# Reading the interface of a minibinder for a Streptomyces reductase

The starting design is a 64-residue minibinder that lays a strand and a helix against a pyrroline-5-carboxylate reductase family protein from an unclassified Streptomyces. All structures and binding outcomes here are computed, and none comes from an assay.

Target sequence, possibly a single domain: MGVIALFGAGEMGEALLAGLVRSGHEPAGILVVEPRAEHAQRLREEYGITTAPARKAAEPAETVLIVVRPQDVPGLLAAIAPHLRPDCLLVSGRPASRRD

Starting design: REYEIEVYQFDDDDLYEYARMRFYADDGRETVVDTISRIPPEDLPKVDEIIEIFEDAFLEIARR

The binder's first strand pairs through backbone hydrogen bonds with the target's stretch from D87 to A96. Its helix runs alongside, setting I50, F54, F58 and I61 against a largely nonpolar surface formed by the target's strands and a helix. Each mutant is made from the running best, initially the starting design, and compared with it.

## 1. Position 53

Q: Does I to Q at position 53 disrupt the binder's association with the target?

A: No, it is predicted to promote association. On the binder's helix, I53 rests against the target's G19 and L20. Glutamine gives up G19, keeps L20 and adds a hydrogen bond to the target's S23. Its amide probably suits this spot, where a nonpolar patch meets a hydroxyl group. This mutant becomes the running best.

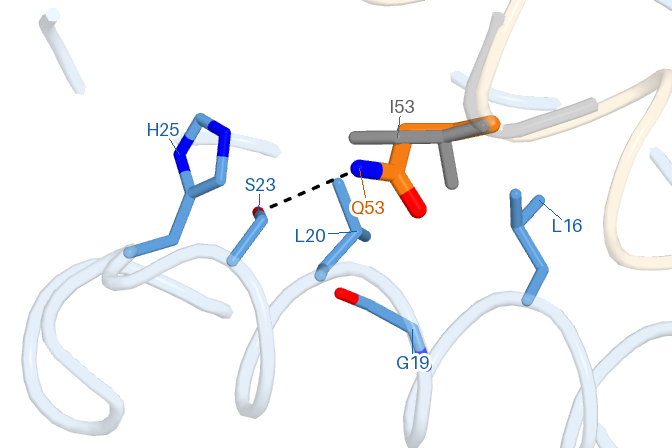
I to Q at position 53 near the target's G19, L20 and S23, with the old side chain gray, the new one orange and target residues blue. Here and below, any dashes link polar atoms that lie close in one sampled model; the discussion ignores those that don't recur across predictions.

## 2. Position 54

Q: What happens to binding with F to Y at position 54?

A: It likely drops sharply. F54 projects from the binder's helix into the target's L16, L65, V67 and V91 to G93. With tyrosine, no reliable bound arrangement emerges. The pocket may have neither room nor a hydrogen-bond partner for the added hydroxyl. F54 stays.

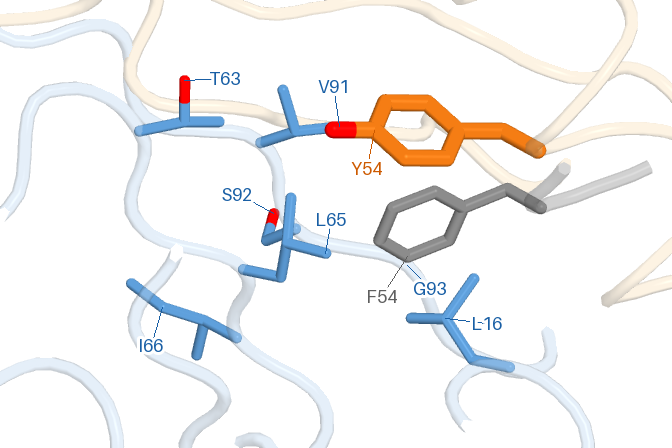
F to Y at position 54, overlaid on the earlier pose, with the target's L16, L65 and V91.

## 3. Position 3

Q: Is Y to V at position 3 worth making?

A: Probably not, as binding is predicted to fall steeply. Y3, on the pairing strand, lies against the target's P95, whereas valine touches R94. The binder's F58 picks up P95, but its Q53 loses the hydrogen bond to the target's S23, and its F10 and F54 lose some packing. Removing the large ring may unsettle the fit well beyond this site. Y3 stays.

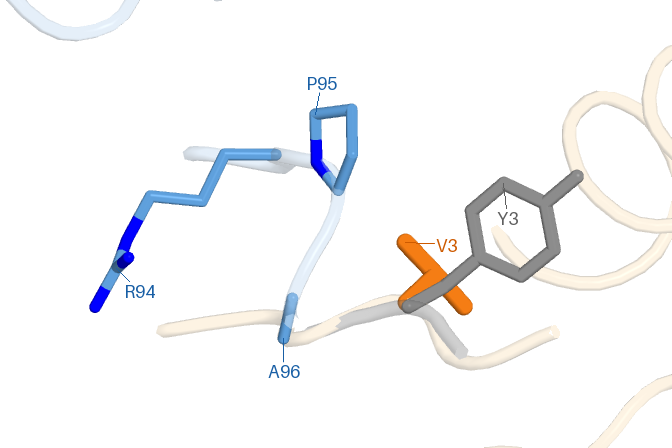
Y to V at position 3 beside the target's R94, P95 and A96.

## 4. Position 54

Q: Is my colleague right that the mutant with F to N at position 54 binds more poorly than the running best?

A: Yes, the prediction is much poorer binding. Asparagine replaces the ring among the target's L16, L65, V67 and V91 with a short polar group, and the complex cannot be modelled with confidence. Together with the tyrosine result, this suggests a pocket that needs filling but tolerates polar groups badly. F54 is retained.

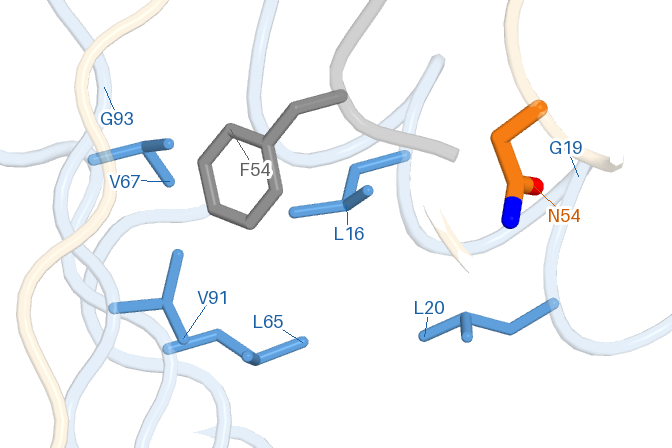
F to N at position 54, overlaid on the earlier pose, with the target's L16, L65, V67 and V91.

## 5. Position 2

Q: Does E to A at position 2 strengthen or weaken the complex?

A: Neither, by the computation. At the start of the binder's strand, both residues touch the target's A96 and form a backbone hydrogen bond with it, so the carboxylate seems dispensable. Elsewhere, the binder's Y3 gains contact with the target's M12 and G93, while packing on its L89 and L90 thins. The running best keeps E2.

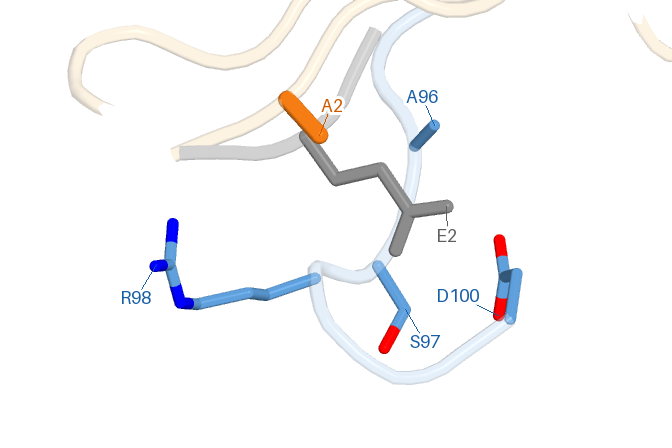
E to A at position 2 near the target's A96, S97 and R98.

## 6. Positions 10 and 53

Q: Do F to M at position 10 and Q to A at position 53 together disrupt association?

A: Yes, association is predicted to weaken. F10, far along the binder's pairing strand, sits against the target's A81, L84 and C88. Methionine loses A81 and a backbone hydrogen bond to the target's D87, although the binder's Q9 now bonds there. Alanine at 53 only grazes the target's L16 and L20 and cannot bond to S23. This mutant alone cannot apportion the loss, and neither substitution is kept.

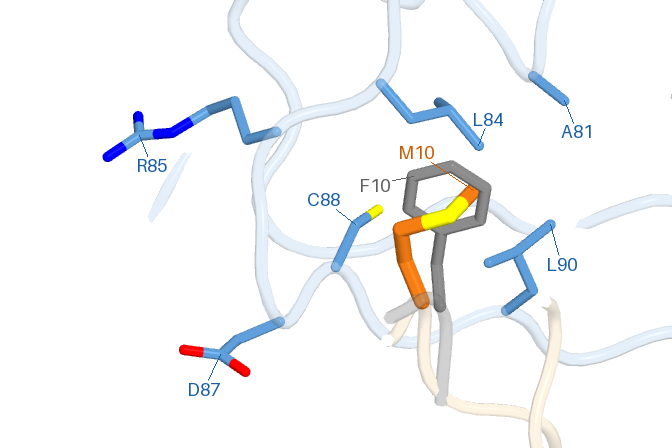
F to M at position 10 near the target's A81, L84 and C88.

## 7. Position 4

Q: What happens to binding with E to Y at position 4?

A: It likely goes down. E4, on the binder's strand, makes both a backbone hydrogen bond and a salt bridge with the target's R94. Tyrosine keeps the backbone bond and lies against the target's R94 and A96. This particular packing apparently does not repay the lost charge pair, so the substitution is dropped.

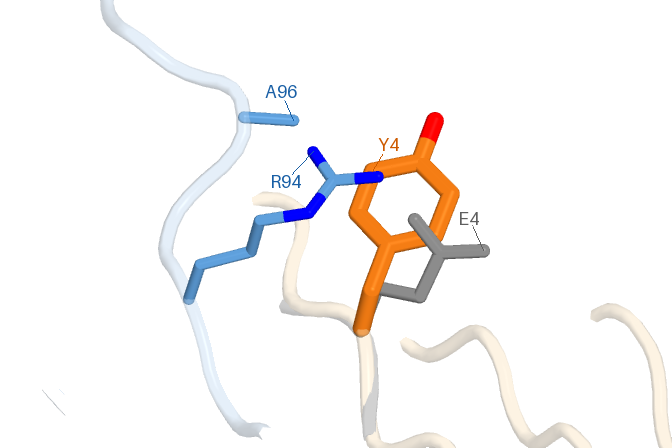
E to Y at position 4 beside the target's R94 and A96.

## 8. Positions 4 and 50

Q: Is it worth combining E to I at position 4 with I to M at position 50?

A: Probably, yes: a large gain in binding is predicted. Isoleucine also gives up the salt bridge to the target's R94, but keeps the backbone bond and packs against R94, A96 and D100. Its branched shape generally suits strands. On the binder's helix, I50 touches the target's V91, while the longer methionine reaches T63 and L65 too, plausibly filling spare room.

Neither substitution is tested alone, so the credit belongs to the pair, though the salt bridge is evidently not essential. This mutant, carrying I4, M50 and Q53, becomes the running best.

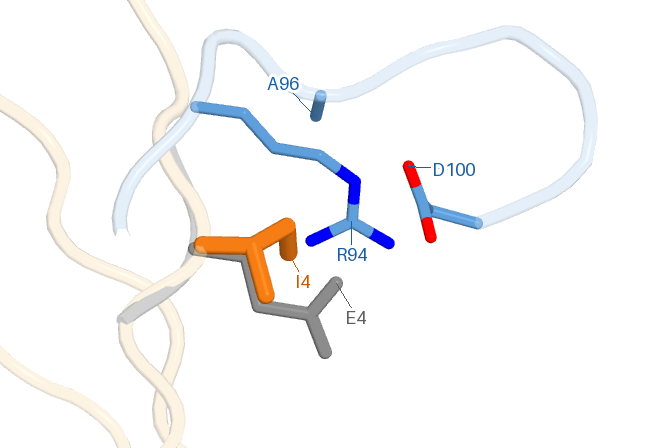
E to I at position 4 with the target's R94, A96 and D100.

## 9. Positions 2 and 11

Q: My colleague expects E to T at position 2 plus D to Q at position 11 to bind more poorly than the running best. Is that so?

A: Yes, predicted binding is far poorer. These residues lie at opposite ends of the binder's strand, E2 paired with the target's A96 and D11 near the like-charged D87. Glutamine should in principle ease that repulsion, but the mutant yields no trustworthy pose, leaving no new contacts to interpret. Both substitutions are discarded.

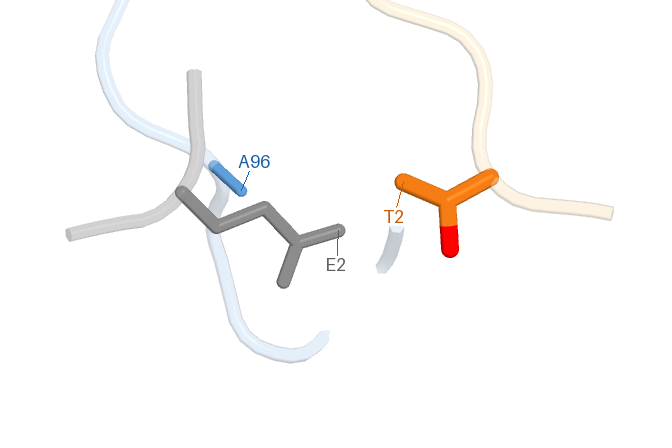
E to T at position 2, overlaid on the earlier pose, beside the target's A96.

## 10. Position 2

Q: Does E to T at position 2 alone strengthen or weaken the complex?

A: It is predicted to weaken it greatly. Threonine keeps glutamate's packing and backbone bond with the target's A96, so the contacts do not explain the result, especially as alanine was tolerated earlier. Threonine could by itself account for the previous mutant's decline, leaving the effect of Q11 unknown. E2 stays.

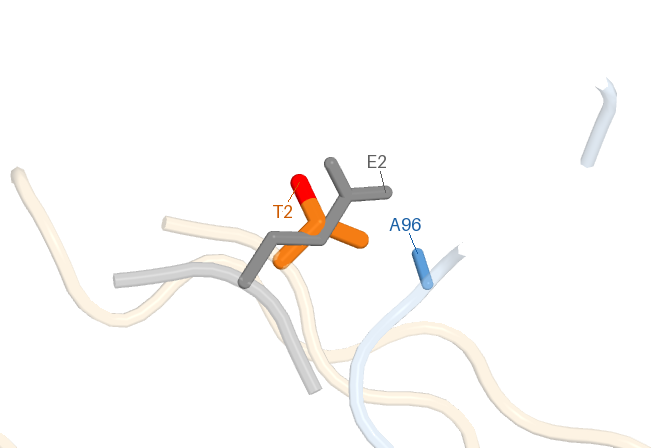
E to T at position 2 next to the target's A96.

## 11. Position 10

Q: Does F to M at position 10 alone disrupt association?

A: No, predicted association is about the same. Methionine keeps the target's L84 and C88 and trades A81 for P86. Its backbone bond to the target's D87 goes, while the binder's Q9 gains one there. A flexible nonpolar chain seems an adequate replacement for the ring. That points to A53 as the likelier problem in mutant 6, although the background has since changed. The running best keeps F10.

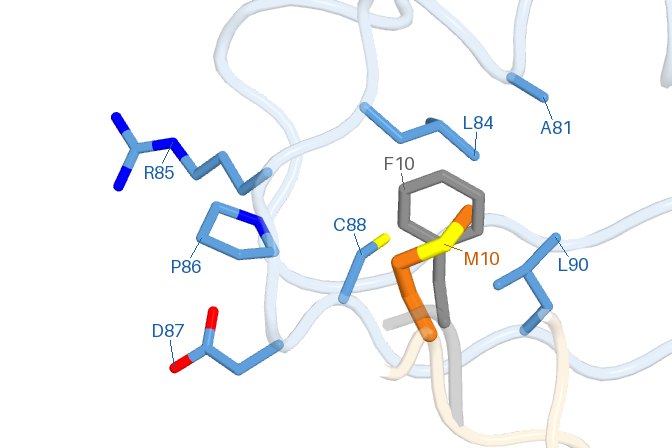
F to M at position 10 among the target's L84, P86 and C88.

## 12. Positions 5 and 10

Q: What happens to binding when I to L at position 5 joins F to M at position 10?

A: It likely falls a long way. I5, on the pairing strand, only brushes the target's V91 and S92, while leucine presses on V91. Methionine at 10 loses the target's A81 but retains L84, C88 and the backbone pairing. The binder's F54 and R64 lose packing on the target's S92 and E11, respectively. Since M10 alone is neutral, suspicion falls on L5. Neither is kept.

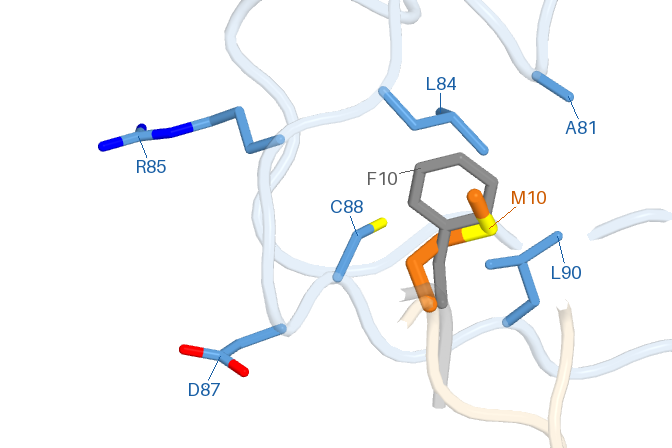
F to M at position 10 with the target's L84, D87 and C88.

## 13. Positions 5 and 10

Q: Is I to M at position 5, together with F to Y at position 10, worthwhile?

A: Probably not, with a large loss of binding predicted. Methionine, like leucine, packs against the target's V91. Tyrosine keeps the target's A81 and L84 and trades C88 for L90, but loses the backbone bonds to D87 and C88. The binder's Q9 and K46 bond to that D87 instead, suggesting a rearranged strand end. Either substitution could be responsible, and both are dropped.

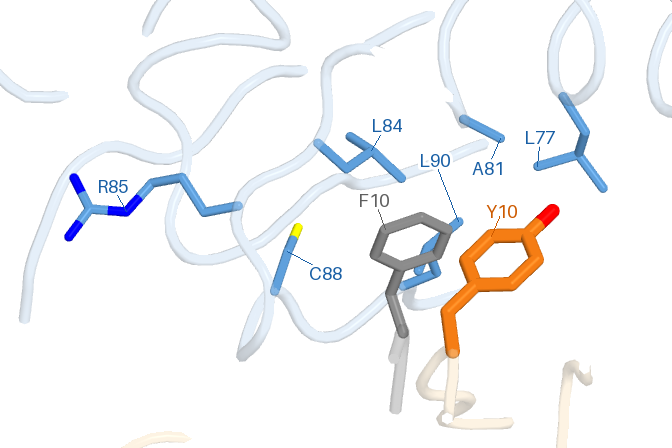
F to Y at position 10 near the target's A81, L84 and L90.

## 14. Position 5

Q: Is my colleague right that I to L at position 5 alone binds more poorly than the running best?

A: Yes, and the predicted drop is large. Leucine again gains packing on the target's V91, but the binder's F54 loses the target's S92 and G93, and its F58 also loses G93. Isoleucine's shape may help seat the binder's strand and helix together, which would fit the declines with both leucine and methionine. I5 stays.

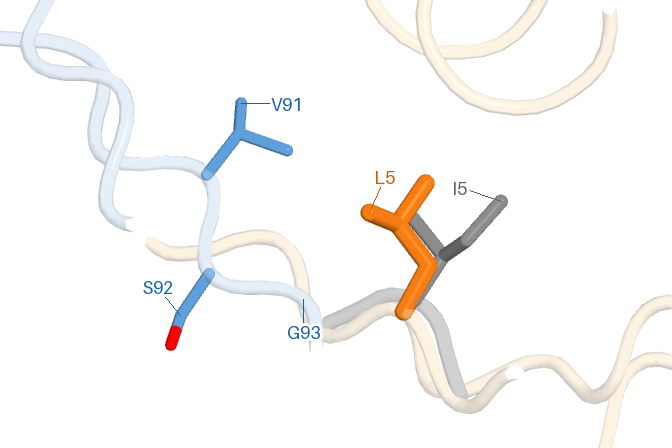
I to L at position 5 beside the target's V91, S92 and G93.

## 15. Position 46

Q: Does K to A at position 46 strengthen or weaken the complex?

A: Neither, as modelled. In the running best, K46 on the binder's helix touches the target's M1 and L89 and forms a salt bridge with E62. Alanine merely skims L89, while the binder's E49 and M50 gain packing on the target's H25 and L20, respectively. The salt bridge may contribute little, or the new packing may offset its loss. K46 remains.

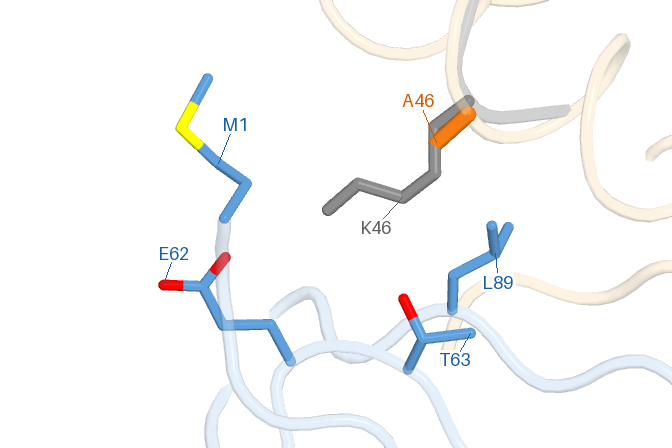
K to A at position 46 near the target's M1, E62 and L89.

## 16. Positions 3 and 4

Q: Do Y to L at position 3 and I to W at position 4 disrupt association?

A: Yes, severe disruption is predicted. In the running best, Y3 lies against the target's M12, R94 and P95, and I4 against R94, A96 and D100. The mutant has no dependable bound structure. Losing the ring at 3 echoes the valine result, and adding one at 4 echoes the tyrosine result, but their effects cannot be separated. Neither is kept.

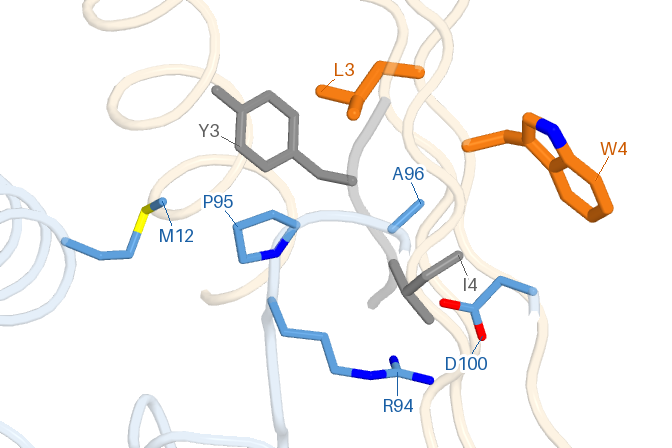
Y to L at position 3 and I to W at position 4, overlaid on the earlier pose, with the target's M12, R94, P95 and A96.

## What this target wants

The best design overall is mutant 8, which combines E to I at position 4, I to M at position 50 and I to Q at position 53. Its interface is modelled with confidence, and it is predicted to bind far better than the starting design.

Final design: REYIIEVYQFDDDDLYEYARMRFYADDGRETVVDTISRIPPEDLPKVDEMIEQFEDAFLEIARR

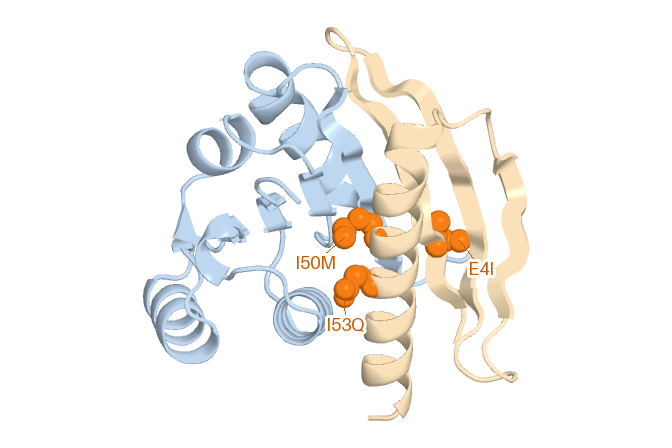
The whole final complex, with the target pale blue, the binder pale orange and side chains that differ from the start as orange spheres.

The predictions favor a strand paired along the target's D87 to A96, beside a helix that covers the neighboring nonpolar surface. On the binder's helix, they favor phenylalanine at 54 in the pocket around the target's L16, L65 and V91, and glutamine at 53, able to touch L20 and bond to S23. Methionine at 50 and isoleucine at 4 are favored as a pair, with both broadening nonpolar contact. The binder's F58 and I61 cover the target's M12, though neither is varied here.

On the strand, the predictions favor tyrosine at 3, isoleucine at 5 and a sizeable nonpolar residue, phenylalanine or methionine, at 10. The charges at binder positions 2 and 46 appear optional. The predictions argue against polar groups at 54, threonine at 2, smaller aliphatic residues at 3, large rings at 4 and reshaping position 5, even when that adds contact with the target.